# Mutating an antibody Fv against the SAM domain of sphingomyelin synthase-related protein 1

Target, the SAM domain of human sphingomyelin synthase-related protein 1: WTTKHVAVWLKDEGFFEYVDILCNKHRLDGITLLTLTEYDLRSPPLEIKVLGDIKRLMLSVRKLQKI

Starting Fv, numbered sequentially along each chain: VH: QVQLVQSGAEVKKPGASVKVSCKAFGYDFELYYIHWVRQAPGQGLEWVGWIRIFYDETRYAQKFQGRVTMTRDTSISTAYMELSRLRSDDTAVYYCARDVYSKYSDALDYWGQGTMVTVSS VL: DIQMTQSPSSVSASVGDRVTIACQASQSISSNLNWYQQRPGKAPQLLIYKASTLQSGVPSRFSGSGSGTDFTLTINSLQPEDFATYYCQQNKNRLVTFGGGTKLEIK

Predicted complex (target, then binder):
């Protein structure tokens, strides 16, 4: 998965507001997306503050990990 | 400023084909679907189909199966709709519209200005 | 295929009136229902998505309600710019159907 594929997936999953920070600024691709943790999301440099979004995003990532 | 700009009006004879373009500005073209919707003079809106830009995946209304082809060129952020074997009842304004798709909602949030296609003998 | 029935097909009203437009689906579409406004000679514009959420920039005099098969669009205190045609649209299973439209005219 390219960073563009991750961007499309984030939008489909309802996380469009995070496409810029995750894909454009921090260049998440398929490998890095699959290794993402809640700690990464809430810590520098990402510092995502909305707990509900963190939890839902990690649920979506865990679904990908099962596949 | 999200904008969809369509090609100019077309006059065609029955049996011909028409190809309408829709150029996207101000957003990441590959993240969205483009729908085509037509409106005959004095009539309501009729869905023709959509194209999912990233995957080049299409879906057409059953009425248009076999006559419509939707394509795109991501290098110029442009979507196309081609309608073949034109009949007089294909006379309509053809709109492209952007779909804000996610698993939680989708809607046609920005529309092109429309392209009048007239089919007459 | 899911059919959408709008009523009434037209309505005459005065500035300041309250108007309700109904839309009925042939089978349940949950809240997968959008409303569009089309002024004469213009492209449609999104008013409401997901049955009840106002699109950005849409005045609060517009509201939507309903789920399942029965939906309504309500316009409180009509303004001159509200005289237009209104369409409901369903998109369940990525297939799109529009209602027949409701033309709102000046009385």

All structures and effects on binding here are computed, not measured, and reflect how a structure prediction model judges the interface.

## 1. VH K103R

Mutant K103R behaves as a compromised binder in the prediction. At this CDR-H3 position, arginine repeats what lysine does: it makes a backbone-to-backbone hydrogen bond with target D12, packs and forms a salt bridge with target E13, and sits near the like charge of target K63. Neighbouring VH S102 loses its packing against target D12, which may account for the cost. The starting design remains the template.

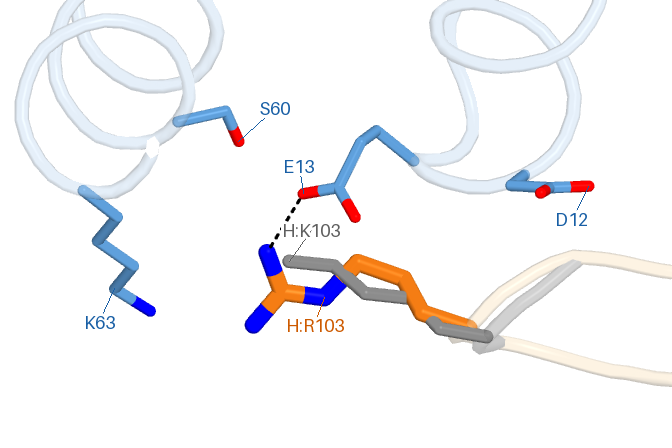
VH K103R with target D12, E13, S60 and K63, showing the old side chain in gray, the new one in orange and target residues in blue. Only one of the repeated predictions is pictured each time, with dashes for its possible hydrogen bonds; the text counts only contacts that most of the models share.

## 2. VH Y101E

Engineered into the template, Y101E is predicted to loosen binding. The CDR-H3 tyrosine rests against target D12 and makes a backbone hydrogen bond to target K11. Glutamate gives up both and lies against target F16.

The loop's other contacts rearrange. VH D99 gains a salt bridge to target K11, while VH S102 leaves target D12. VH K103 trades its backbone bond with target D12 and salt bridge with target E13 for packing on the former and a hydrogen bond to the backbone of the latter. Tyrosine may hold the loop in a better arrangement, and it stays.

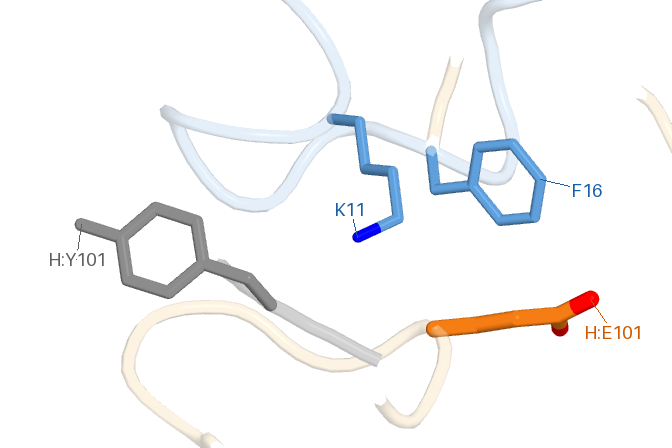
VH Y101E with target K11 and F16, the old binder laid onto the new pose.

## 3. VH V100P

Following V100P, the Fv is expected to bind more weakly. Valine in CDR-H3 only grazes target K11, whereas the proline mutant makes a backbone hydrogen bond to it. However, VH Y32 shifts from target K11 to target F16, and VH Y101 comes off target D12. Proline's rigid ring may disturb its neighbours more than the new bond repays. The template is unchanged.

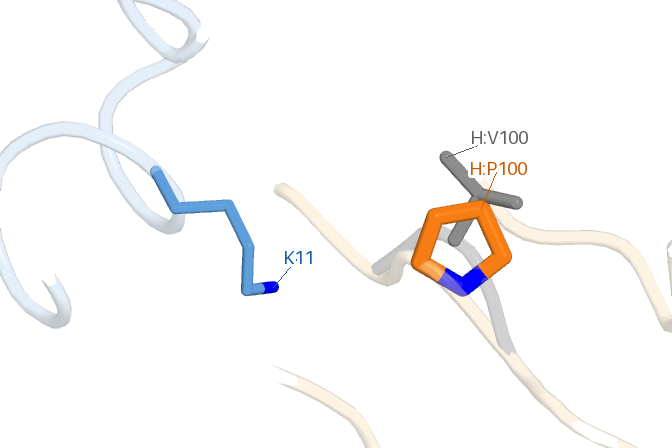
VH V100P with target K11.

## 4. VH F54S

F54S on the binder: predicted binding sharply down vs. the template. The CDR-H2 phenylalanine lies across target K4, H5 and V8, on a helical surface. With serine, the model cannot place the Fv reliably, so no new contacts can be read. A small polar side chain presumably cannot replace the ring's broad nonpolar face. VH F54 stays.

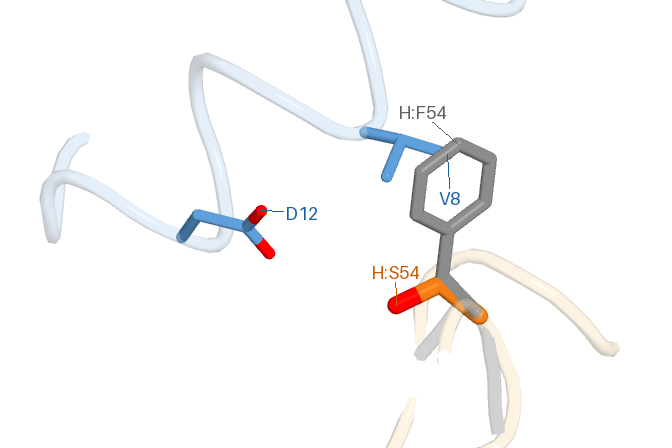
VH F54S with target V8 and D12, the old binder laid onto the new pose.

## 5. VH V100N

V100N slightly improves modelled binding. Where valine merely brushes target K11, asparagine forms a hydrogen bond with it. An amide is a suitable partner for lysine, and unlike proline it gains its bond without displacing neighbouring contacts, which plausibly explains the small benefit. This mutant becomes the template.

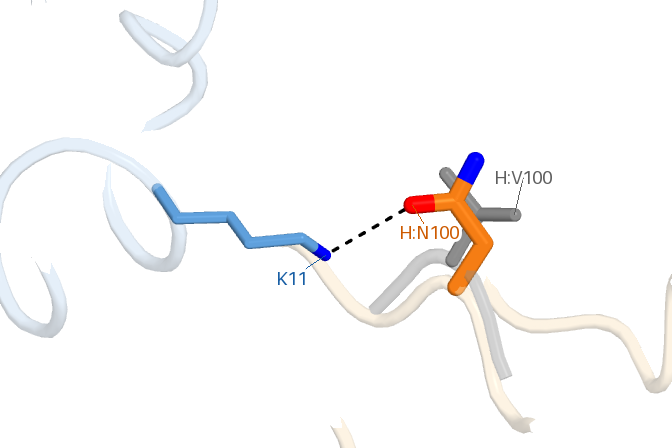
VH V100N with target K11.

## 6. VH E30D, Y32F and D106S

Given E30D, Y32F and D106S, the model expects improved binding. In CDR-H1, VH E30 hardly reaches target K4 and V8, but the shorter aspartate packs against target K4 and forms a salt bridge with it. VH F32, lacking the tyrosine hydroxyl, keeps its contact with target K11 and adds the aromatic target F16. VH position 106, in CDR-H3, has no stable target contact before or after.

The CDR-H1 contacts offer a likely explanation, though no mutation is isolated. All three enter the template.

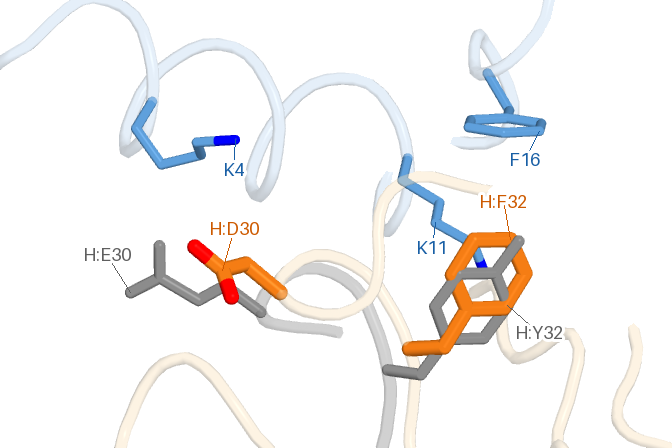
VH Y32F and E30D with target K4, K11 and F16.

## 7. VH R52N

Mutant R52N is predicted to be roughly equivalent to the template. Asparagine gives up the CDR-H2 salt bridge to target D12 and finds no lasting partner, and VH D30 loses its bridge to target K4. Meanwhile VH Y55 gains packing on target V8, and VH K103 is no longer close to target K63. These changes may cancel, or the bridges may be worth little. The template keeps arginine.

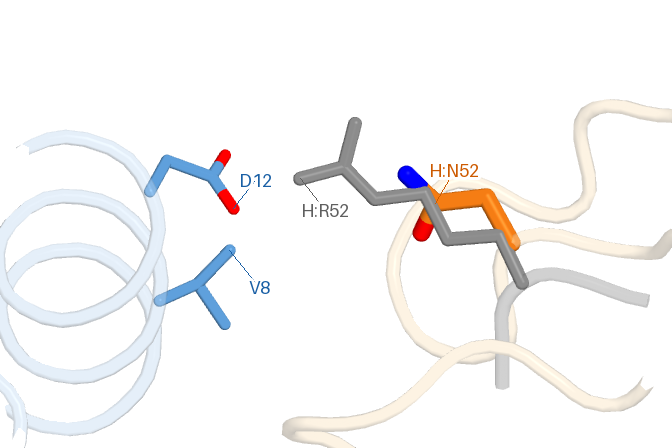
VH R52N with target V8 and D12.

## 8. VH D30E, F32Y and S102G

Engineered into the template, D30E, F32Y and S102G greatly loosen predicted binding. The two reversions undo the salt bridge to target K4 and the ring contact with target F16. VH position 102 has only marginal contact either way, though glycine could make CDR-H3 more flexible.

VH D28 gains packing on target K4, but VH Y55 loses its hydrogen bond to target H5 and VH K103 its salt bridge to target E13. The cost cannot be assigned to one mutation, and none is kept.

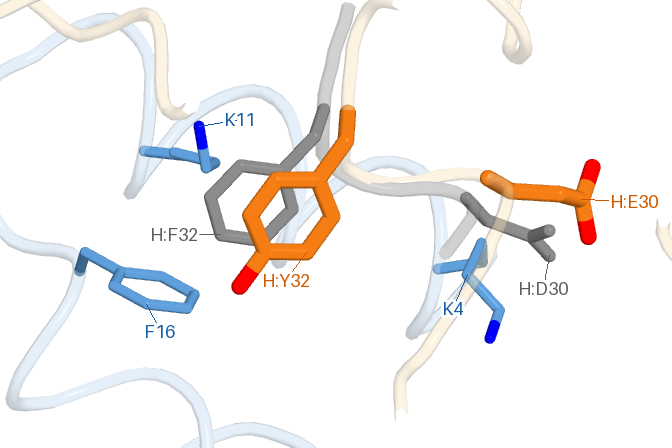
VH F32Y and D30E with target K4, K11 and F16.

## 9. VH K103R

Following K103R, the current template is expected to bind about as strongly as before. Arginine again preserves the contacts with target D12 and E13 and stays near target K63, while VH D30 loses its salt bridge to target K4. VH S102 now has little contact with target D12 to lose, which may be why the result is milder than in mutant 1. Lysine stays.

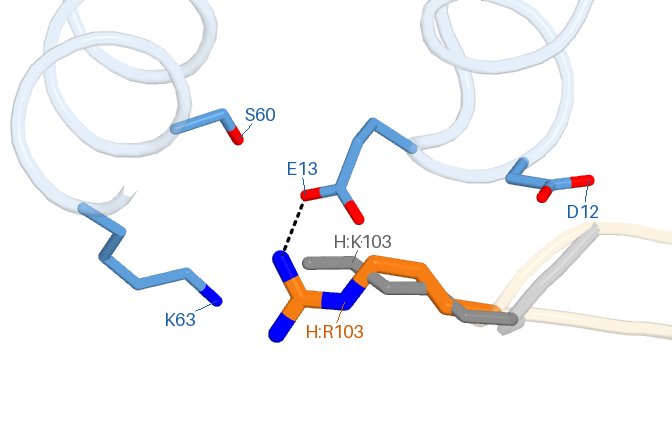
VH K103R with target D12, E13, S60 and K63.

## 10. VH L31Q

L31Q on the binder: computed binding far down vs. the template. This CDR-H1 leucine covers a hydrophobic patch of target A7, V8 and F16. Glutamine replaces that packing with a backbone hydrogen bond to target K11. VH F32 also comes away from target K11 and F16, and VH N100 loses its hydrogen bond.

New contacts from VH Y55 to target V8 and from VH K103 to target K11 and G14 do not compensate. The patch appears to need a nonpolar partner, and leucine is retained.

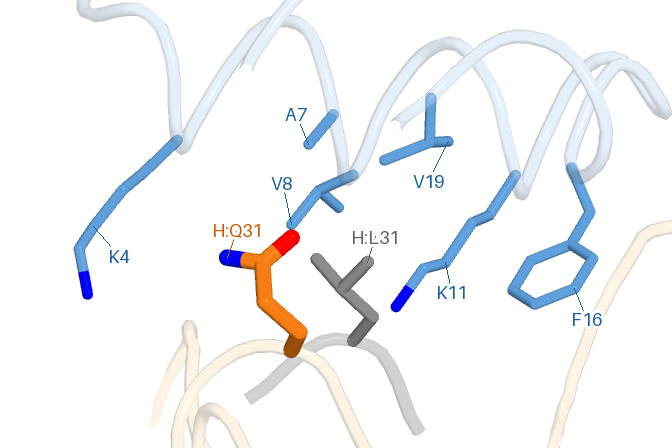
VH L31Q with target K4, A7, V8, K11, F16 and V19.

## 11. VH F32Y, Y55R and K103Y

Together, F32Y, Y55R and K103Y severely impair modelled binding. In the template, VH F32 sits against target K11 and F16, VH Y55 hydrogen-bonds to target H5, and VH K103 engages target D12 and E13. The mutant yields no trustworthy arrangement of the complex. With all three VH CDRs altered and no new contacts to inspect, the cause is unresolved. The template stands.

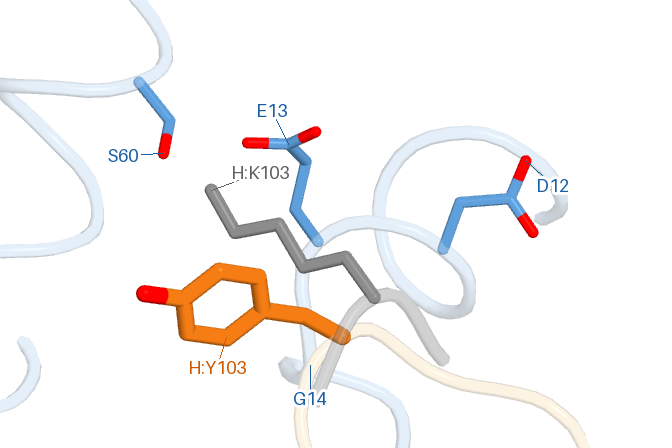
VH K103Y with target D12, E13, G14 and S60.

## 12. VH K103Y

Given K103Y alone, the model expects diminished binding. Tyrosine keeps the backbone bond with target D12 and packs against target D12 and E13. It removes the like charge near target K63, but also the salt bridge to target E13.

VH S102 and Y104 gain packing on those acidic residues, while VH D30 and Y55 lose their polar links to target K4 and H5. Since arginine is tolerated on this same template, positive charge seems to matter here. Lysine remains.

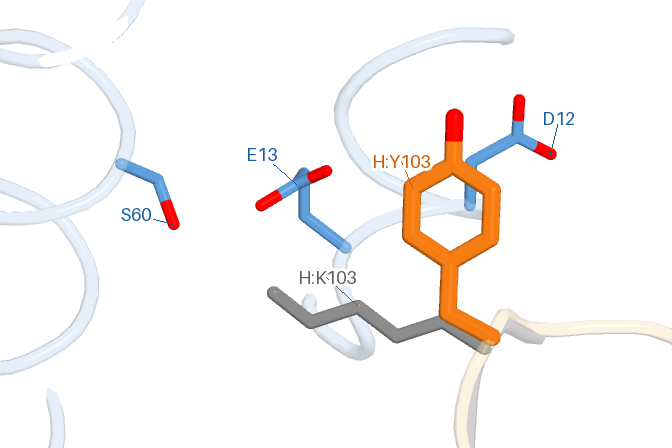
VH K103Y with target D12, E13 and S60.

## 13. VH T58I

Mutant T58I behaves as a slightly improved binder in the prediction. Neither threonine nor isoleucine at this CDR-H2 position makes a sustained contact with the target, and VH Y55 loses its hydrogen bond to target H5. The contacts do not explain the gain. This mutant becomes the template.

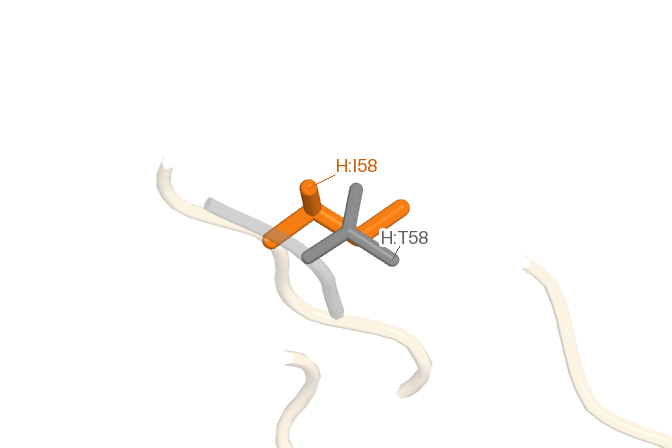
VH T58I, with no target residue close enough to be drawn.

## 14. VH D28F

Engineered into the template, D28F is predicted to loosen binding. The CDR-H1 aspartate forms a salt bridge with target K4, whereas phenylalanine leans on target F16. Extra packing on a residue already met by VH L31 and F32 apparently does not repay the lost charge pair. Aspartate stays.

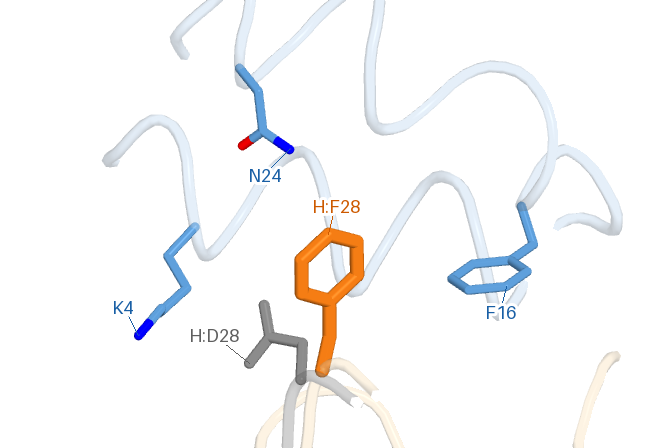
VH D28F with target K4, F16 and N24.

## 15. VH A107G

Following A107G, predicted binding is about as strong as before. This CDR-H3 position does not consistently touch the target, with or without its methyl group. Elsewhere, VH D30 gains packing on target K4, and VH Y55 packs against and hydrogen-bonds to target H5. These additions bring no clear benefit, and the mutation is not carried forward.

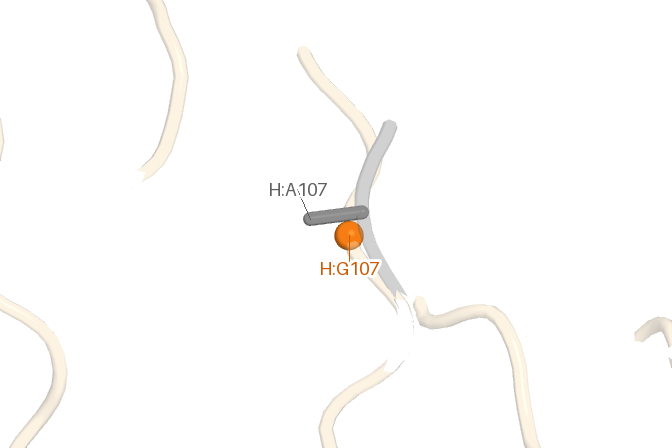
VH A107G, with no target residue close enough to be drawn.

## 16. VH Y104N

Y104N on the binder: modelled binding slightly down vs. the template. The CDR-H3 tyrosine lies against target G14, in a loop, while asparagine only skims target E13 and G14. Glycine leaves its backbone accessible to a flat ring, so losing that cover probably explains the small cost. Tyrosine is kept.

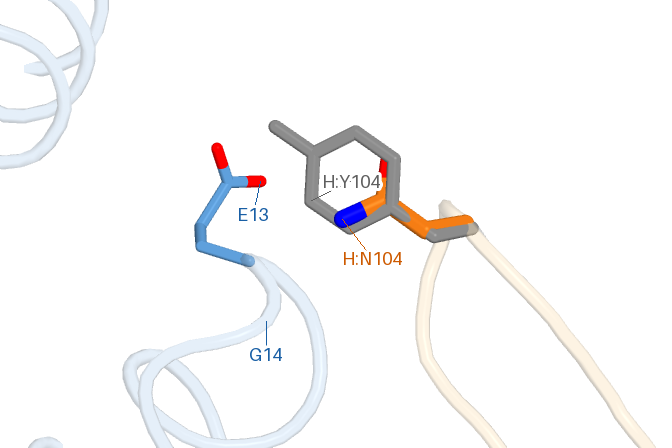
VH Y104N with target E13 and G14.

## 17. VH D99Y, N100E and Y101H

The combination of D99Y, N100E and Y101H strongly impairs predicted binding. VH position 99 loses its faint contact with target K11. VH E100, despite a complementary charge, scarcely meets that lysine and lacks asparagine's hydrogen bond. VH H101 keeps the backbone bond to target K11 but not the packing on target D12.

Gains from VH Y55 at target H5 and VH S102 at target D12 do not make up the difference. A poorer fit around target K11 and D12 is a likely cause, with each mutation's share unknown. The template is unchanged.

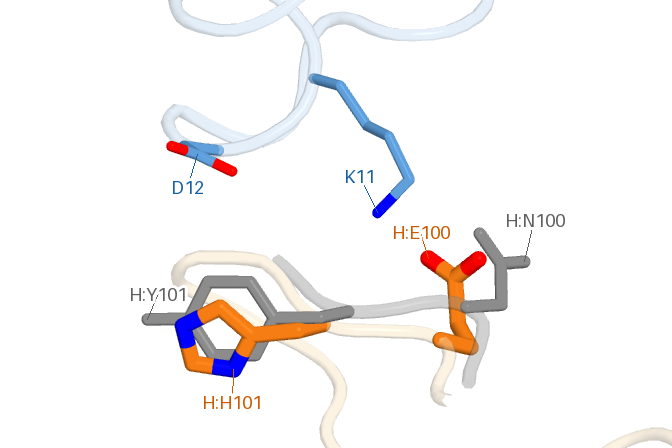
VH Y101H and N100E with target K11 and D12.

## 18. VH D30E, N100I and A107I

Given D30E, N100I and A107I, the model expects greatly diminished binding. In this template VH D30 only grazes target K4 and V8, as does glutamate. Nonpolar VH I100 loses the hydrogen bond to target K11, and VH position 107 still has no regular target contact.

VH K103 and Y104 also lose their packing on target E13 and G14, respectively. This suggests a disturbed CDR-H3, although no single mutation can be blamed. None is adopted.

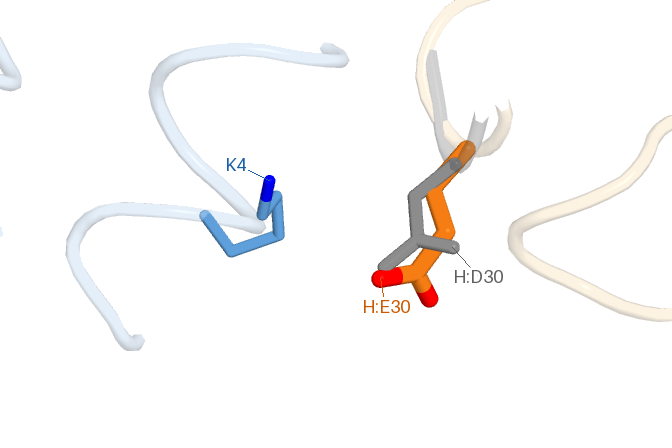
VH D30E with target K4.

## The final design

The best design is mutant 13, which carries VH E30D, Y32F, T58I, V100N and D106S, with VL unchanged. Its predicted binding is far better than that of the starting Fv, and its interface is modelled with moderate confidence.

Final sequence: VH: QVQLVQSGAEVKKPGASVKVSCKAFGYDFDLFYIHWVRQAPGQGLEWVGWIRIFYDEIRYAQKFQGRVTMTRDTSISTAYMELSRLRSDDTAVYYCARDNYSKYSSALDYWGQGTMVTVSS VL: DIQMTQSPSSVSASVGDRVTIACQASQSISSNLNWYQQRPGKAPQLLIYKASTLQSGVPSRFSGSGSGTDFTLTINSLQPEDFATYYCQQNKNRLVTFGGGTKLEIK

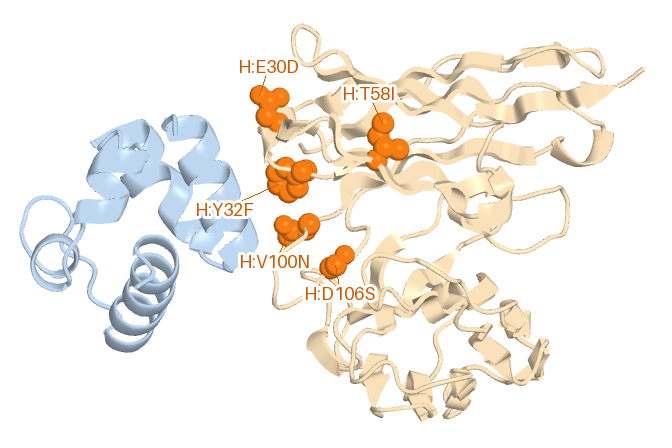
The whole final complex, with the target in pale blue, the binder in pale orange and side chains that differ from the start as orange spheres.

## What this target wants from a binder

The predictions favor nonpolar cover for the target's helical surface: VH L31 on target A7, V8 and F16, and VH F54 across target K4, H5 and V8. Polar replacements at these two positions are the costliest single mutations. VH F32 extends the cover over target K11 and F16, although its benefit appears only alongside VH D30 and S106.

Around this core, they favor matched polar partners: an acid at VH 28 for target K4, asparagine at VH 100 for target K11, and a positive side chain, preferably lysine, at VH 103 for target E13. Tyrosines suit VH 101 and, more modestly, VH 104, against target D12 and G14. The VH R52 salt bridge and VH Y55 hydrogen bond look dispensable, and isoleucine at VH 58 helps slightly for no evident reason.

The predictions argue against proline at VH 100, glutamate at VH 101, and aromatic rings in place of the charges at VH 28 and 103. Each of these makes a new contact, yet gives up established ones and lowers predicted binding.